# Side-chain replacements in a nanobody against a DUF1573 protein

The target is a DUF1573 domain-containing protein from Rikenellaceae, and the sequence here may be just one domain of it. The site spans several β-strands and their neighboring loops.

Target sequence: MMKFEQTSSDFGEVAQGEKVVLFYTFENAGGSDLVIYEAIPSCGCTSPKFDESPVKPGEKRTVEVTFDSDGWSGKQQKSITFKTNGVPDYTTILLSGTVN

The binder is a 122-residue nanobody (VHH), starting as: QVQLVESGGGSVQPGGSLRLSCVVSGYTFSIVEIGWFRQVPGKGLEWVSGIIRRIGVTYYADSVKGRFTISQDNAKNTVYLQMNSLKPEDTAMYYCAADTGEPGYGNGLDYWGKGTQVTVSS

In silico complex, binder last:
Amino acid sequence: MMKFEQTSSDFGEVAQGEKVVLFYTFENAGGSDLVIYEAIPSCGCTSPKFDESPVKPGEKRTVEVTFDSDGWSGKQQKSITFKTNGVPDYTTILLSGTVN
Amino acid sequence: QVQLVESGGGSVQPGGSLRLSCVVSGYTFSIVEIGWFRQVPGKGLEWVSGIIRRIGVTYYADSVKGRFTISQDNAKNTVYLQMNSLKPEDTAMYYCAADTGEPGYGNGLDYWGKGTQVTVSS
């Protein structure tokens, strides 16, 4: 089971062109190795970076998420969905905020 | 482009149910994600639920998890929000919005409906 400490983050307000860097910590709360098959962002403007090796039971890892605000304006809500061998097999995290 | 029209709002007593519809028209193939949002006067916009169209994955704010269900009927280009066990704090204007995932258009949640009112009171 891929269990995030927080499933959403609010980056507040940023000027267009700024890159927002957010960190999400998760744990393998299951009893067997967690394998992450895919990380599916809602747009190419959002890039997850993480160690893709199998995650041992009880191990914590961090996902670094970068949102490139260039070309965007107004209220934003973007998602990243992880497909895993766990239950549930999809886990979604959110980022939201405003680009001025 | 893309238009969204909400319907199904109304007044109900606590514990009641309503089903909202969001009919999407125009260039629907470009839509990556559709979400429901709500706003109470004097408060900010609150995200309620979302569905990722390509893979059908649904997800919910903690405040509505277990009570609300988002679903889609792609043949009708419609997204639904089934709201059960309604509480007075669910009273709000409910909007659906679409995200195309494309930069350069200048809009994050690119398309919004005009909203449908949900009122829960005795």

Numbering runs sequentially along each chain, without an antibody scheme. All structures and outcomes here are computed predictions, plausible but unverified by experiment.

At the outset, the binder's CDR1 loop hydrogen-bonds to target S79, CDR2 rests against target Y90, T92 and L94, and CDR3 meets target G71, W72, K75 and K78. The framework also takes part, covering target K75, Q77 and L94. Each step modifies the best design so far, called the parent sequence.

## Step 1: G101S

The G101S mutant is classed as neutral for predicted affinity. In CDR3, glycine only grazes target S42, C43 and W72, and serine does the same, so its hydroxyl appears to add little. Binder L45 loses its packing against target K75 at no evident net cost. The parent sequence stays unchanged.

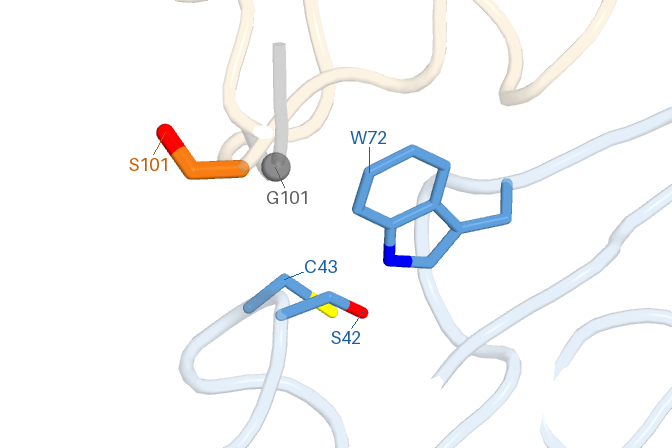
G101S beside target S42, C43 and W72, with the old side chain gray, the new one orange and target residues blue. Each close-up shows one of several predicted models, with close polar atoms joined by dashes; a bond that most other predictions lack is treated as absent in the text.

## Step 2: D99F + Y105F + L109M

These CDR3 replacements are predicted to weaken binding and are dropped. In the parent sequence, D99 forms a salt bridge with target K78, L109 shares a backbone hydrogen bond with target K75, and Y105 has no consistent partner. The variant cannot be placed reliably on the target, so its contacts are unknown. Losing the charge pair is a plausible cause, though it is not isolated.

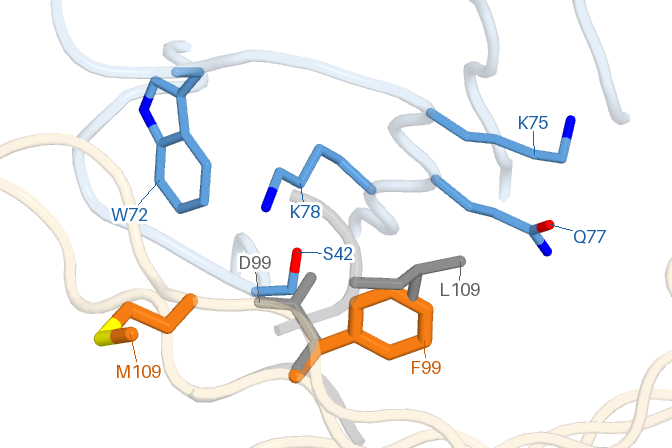
D99F and L109M, overlaid on the parent pose, near target S42, W72, K75, Q77 and K78.

## Step 3: E102D

Calculations indicate that E102D disfavors complex formation, so it is not kept. CDR3 residue E102 only brushes target W72, and aspartate retains its charge while shortening it by one carbon. Even so, no dependable binding arrangement emerges. The contacts do not explain this result.

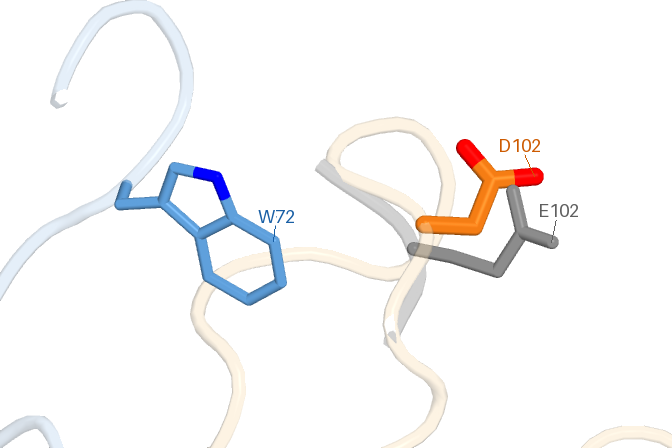
E102D beside target W72.

## Step 4: E33D + V57G + G106D

This variant's predicted affinity falls behind that of the parent sequence, which stands. Originally, E33 in CDR1 hydrogen-bonds to target S79, V57 in CDR2 leans on target Y90, and G106 in CDR3 skims target S73. The variant's placement is uncertain. A shorter acid might miss the serine, glycine gives up nonpolar surface, and D106 adds charge; any of these could matter.

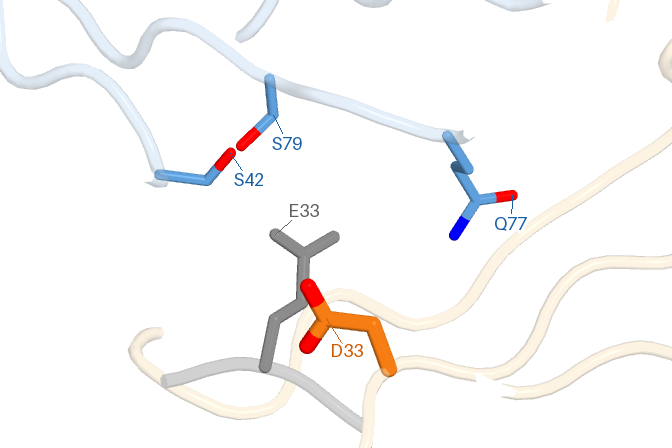
E33D with target S42, Q77 and S79.

## Step 5: Y59W + G108Y

The prediction classes this pair as affinity-reducing, and it is discarded. Y59 in CDR2 lies against target T92 and L94, while G108 in CDR3 lightly meets target W72, K75, Q76 and K78. Both replacements add aromatic bulk that might crowd the interface, but there is no trustworthy pose to confirm this.

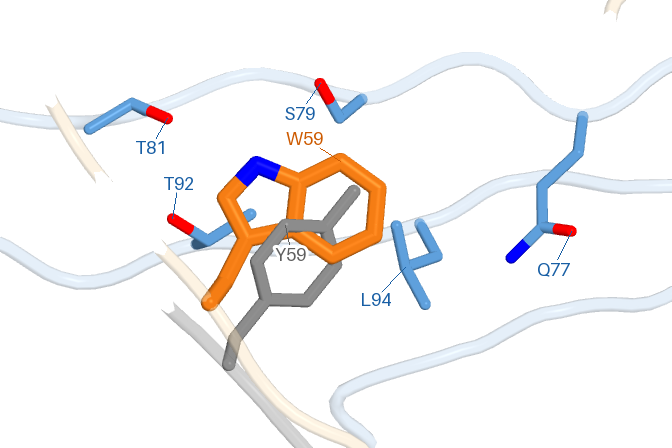
Y59W with target Q77, S79, T81, T92 and L94.

## Step 6: L109E

L109E is predicted to weaken binding, so leucine stays. This CDR3 residue bonds to target K75 backbone to backbone, which glutamate could also do in principle, yet the variant finds no convincing pose. Perhaps leucine helps position the loop. A nearby lysine does not guarantee that an acid will help.

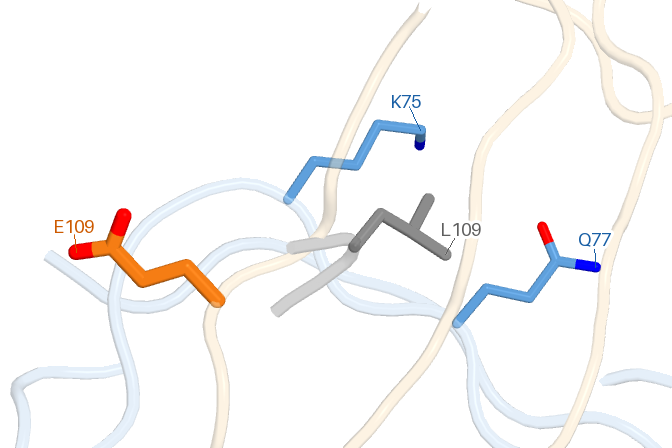
L109E, overlaid on the parent pose, near target K75 and Q77.

## Step 7: I52R

By calculation, I52R works against complex formation and is set aside. I52 in CDR2 makes glancing contact with target S79, T81 and T92; with arginine, the binding geometry is unresolved. A long, charged side chain may fit poorly against these small, uncharged strand residues.

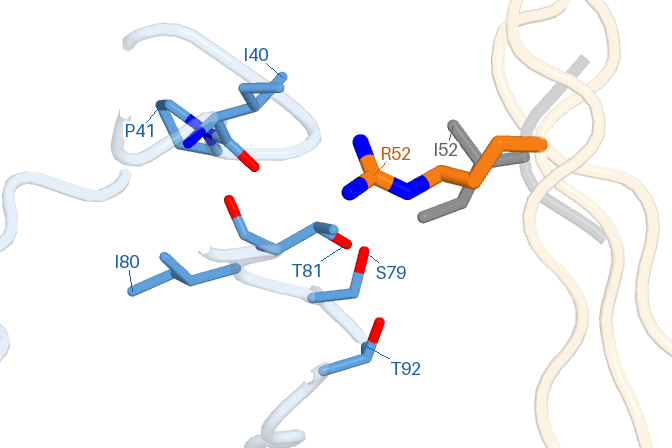
I52R, overlaid on the parent pose, with target residues including S79, T81 and T92.

## Step 8: G108W

In modelled affinity, G108W trails the parent sequence and is not adopted. Glycine sits at the fringe of target W72, K75, Q76 and K78, whereas the tryptophan variant has no reliable placement. Together with step 5, this suggests that a large aromatic ring suits this CDR3 position poorly.

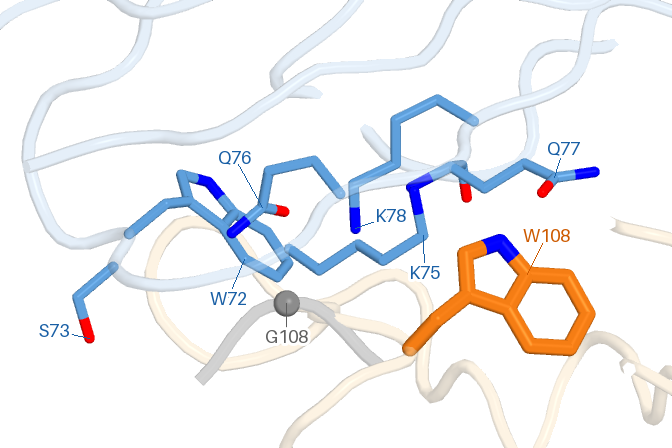
G108W, overlaid on the parent pose, near target W72, S73 and K75 through K78.

## Step 9: I55L + D110N

This double mutant is computed to be affinity-reducing, leaving the parent sequence in place. I55 in CDR2 just reaches target T81 and Y90, and D110 in CDR3 has no persistent target contact. One replacement moves a side-chain branch and the other removes a charge. The resulting pose is uncertain, and the sparse contacts offer no explanation.

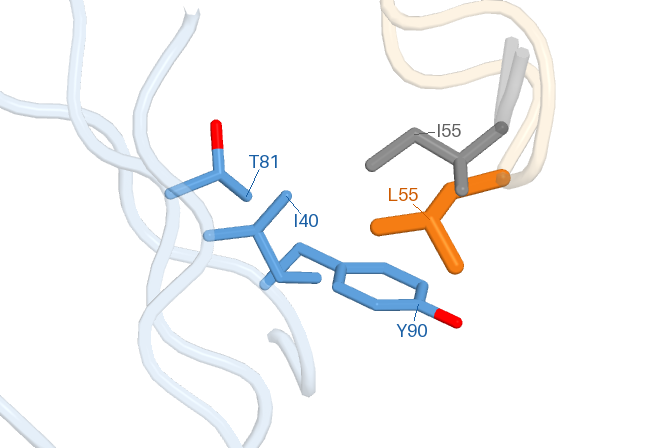
I55L with target I40, T81 and Y90.

## Step 10: P103F + G106R

Weaker binding is predicted for P103F + G106R, and neither is retained. In CDR3, P103 rests against target W72 and G106 grazes target S73. The variant cannot be positioned with confidence. Proline restricts the backbone and glycine permits unusual turns, so exchanging both for large residues may reshape the loop.

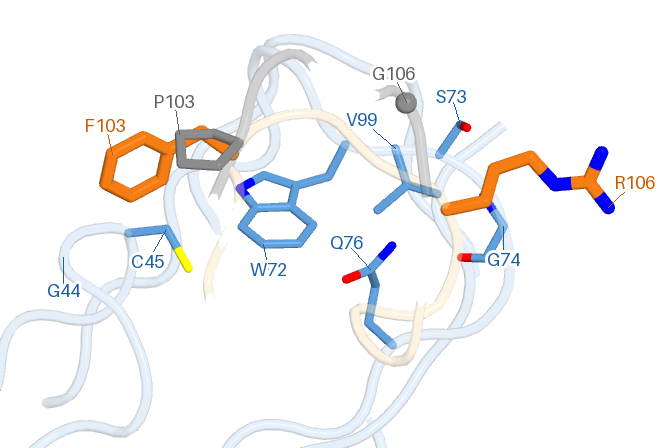
P103F and G106R, overlaid on the parent pose, with target residues including W72, S73 and G74.

## Step 11: P103E

Calculations show P103E disfavoring the complex, so proline remains. The parent's packing against target W72 gives way to an ill-defined pose. This single replacement supports the inference that proline's compact ring, or its hold on the backbone, is useful here, which also fits step 10.

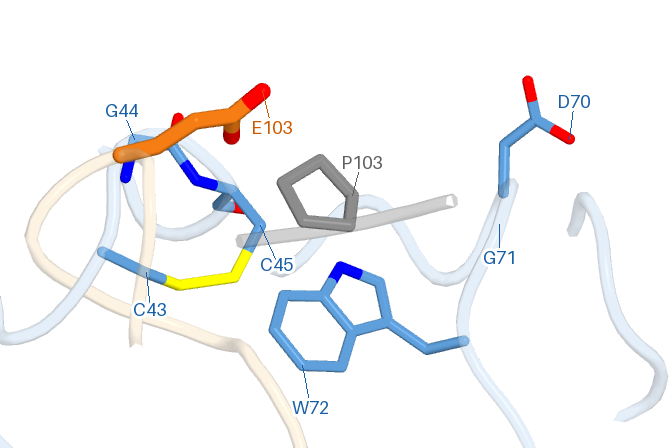
P103E, overlaid on the parent pose, with target residues including D70, G71 and W72.

## Step 12: E33Q + I55L + G108E

This variant comes out far ahead in predicted affinity and becomes the parent sequence. In CDR1, E33 hydrogen-bonds to target S79, whereas neutral Q33 packs against target Q77. In CDR2, L55 turns a marginal contact into packing against target Y90, a good match of aliphatic chain and aromatic ring. In CDR3, E108 only brushes target S73 and Q76.

Unchanged binder residues adjust too: W47 leaves target Q77 and gains target T7 and S8, while I52 settles against target T92. The benefit may therefore be spread across the interface. No replacement can take sole credit, and I55L also appears in the unfavorable pair of step 9.

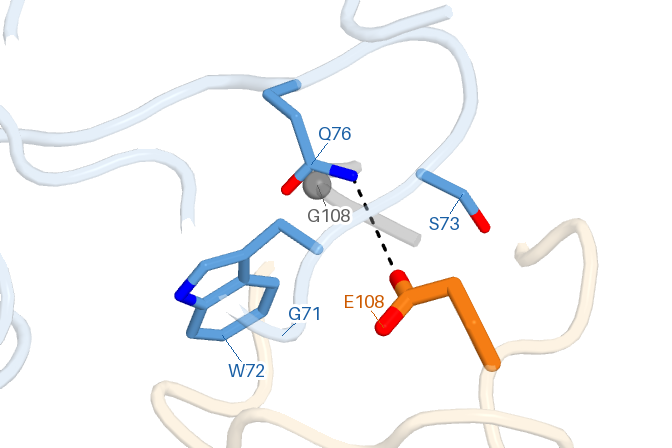
G108E, with the old binder overlaid on the new pose, near target G71, W72, S73 and Q76.

## Step 13: D99L + E102P

The prediction marks this CDR3 pair as strongly affinity-reducing, and it is dropped. D99 now hydrogen-bonds to target S42, packs against target Q77 and pairs its charge with target K78; E102 merely skims target W72. No credible pose emerges for the variant. Leucine can make neither polar interaction, echoing phenylalanine in step 2, although P102 may also distort the loop.

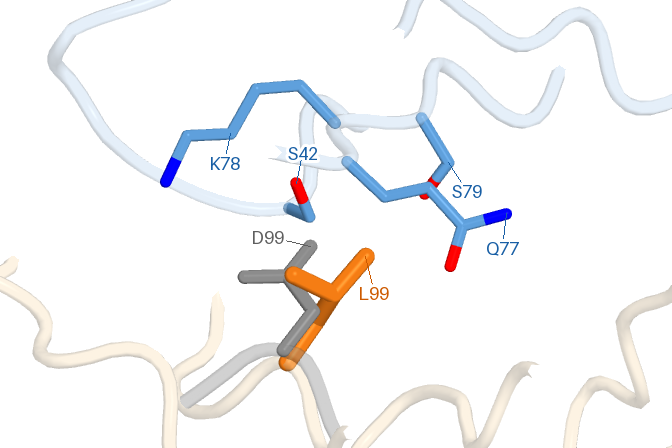
D99L with target S42, Q77, K78 and S79.

## Step 14: T100P

T100P is predicted to strengthen binding and joins the parent sequence. Threonine at this CDR3 position has no stable target contact, but proline packs against target W72. Proline rings often sit well against aromatic surfaces, and the stiffer backbone may also help hold the loop in its bound shape.

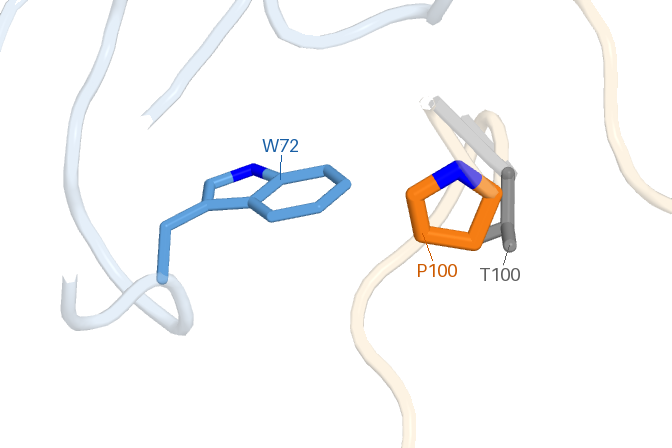
T100P beside target W72.

## Step 15: G35N + E108R

Calculations indicate that this pair greatly disfavors complex formation, so it is rejected. In CDR1, N35 grazes target Q77 just as glycine does. In CDR3, R108 trades a faint contact with target S73 for one with target G71.

The whole pose shifts. Binder W47 loses target T7 and S8 and returns to Q77. Binder Q33 stops packing against target Q77, instead bonding to its backbone and resting on target S42. Reversing a charge near the target's lysines could drive this, but so could adding a side chain at binder position 35.

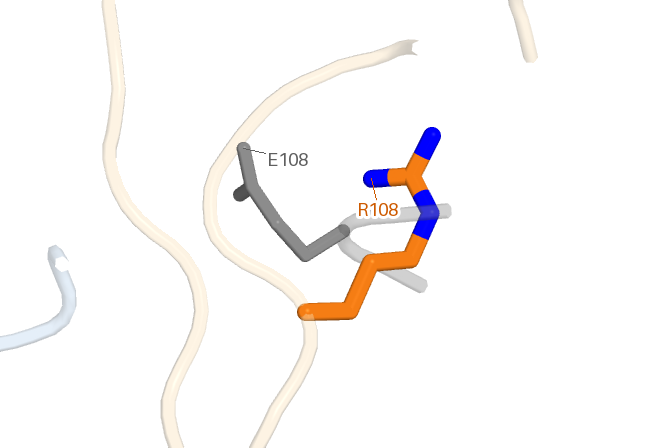
E108R, with the old binder overlaid on the new pose and no target residue close enough to draw.

## Step 16: G101S + N107D

In predicted affinity, this CDR3 pair comes out ahead of the parent sequence, and both replacements are kept. S101 retains glycine's light contacts with target S42, C43 and W72, and neither N107 nor D107 engages the target steadily. A hydrogen bond from binder Q33 to target S79, present in the parent by this stage, is lost.

These contacts do not explain the gain. G101S alone is neutral in step 1, which hints at a role for N107D, but that comparison uses a different parent.

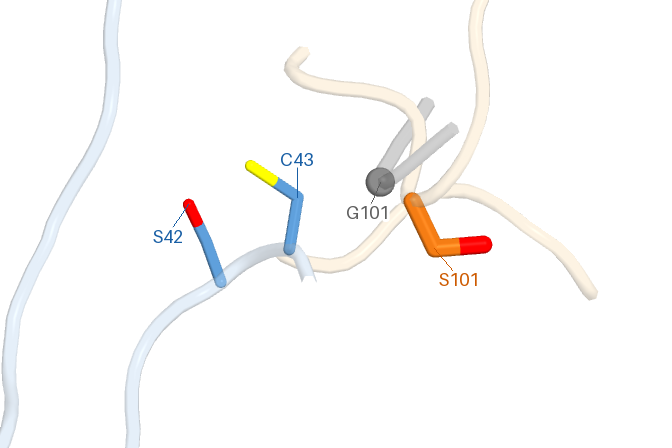
G101S beside target S42 and C43.

## The resulting design

The best design carries E33Q + I55L + T100P + G101S + N107D + G108E. It is predicted to bind far better than the start, with a confidently modelled interface.

Its sequence: QVQLVESGGGSVQPGGSLRLSCVVSGYTFSIVQIGWFRQVPGKGLEWVSGIIRRLGVTYYADSVKGRFTISQDNAKNTVYLQMNSLKPEDTAMYYCAADPSEPGYGDELDYWGKGTQVTVSS

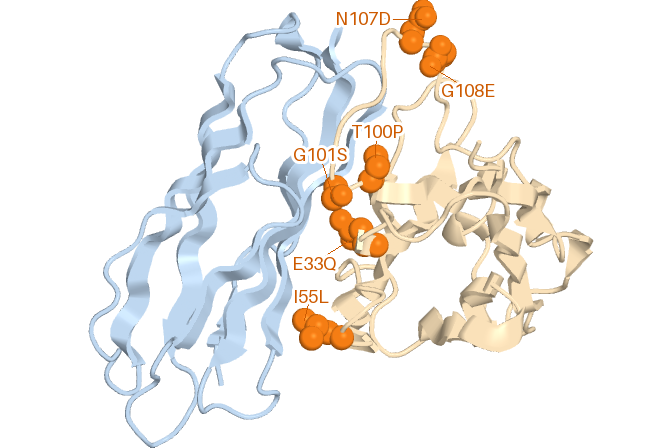
The whole final complex, with the target pale blue, the binder pale orange and side chains that differ from the start as orange spheres.

## What this target wants from a binder

Along the strands, the predictions favor nonpolar and aromatic cover: binder L55 and V57 on target Y90, binder I52 and Y59 on target T92, and binder W47 on target T7, S8 and L94. Neutral Q33 and aromatic F37 of the binder meet target Q77, while framework L45 and W112 hold target K75.

In CDR3, they favor an acid at position 99 for target K78 and S42, and prolines at 100 and 103 against target W72. Acids at binder 107 and 108 belong to favorable combinations, though neither is tested alone.

They disfavor arginine at binder 52, aspartate at 102, glutamate at 103 or 109, and tryptophan at 108. On the less direct evidence of combined replacements, they also argue against hydrophobic residues at 99 and arginine at 108.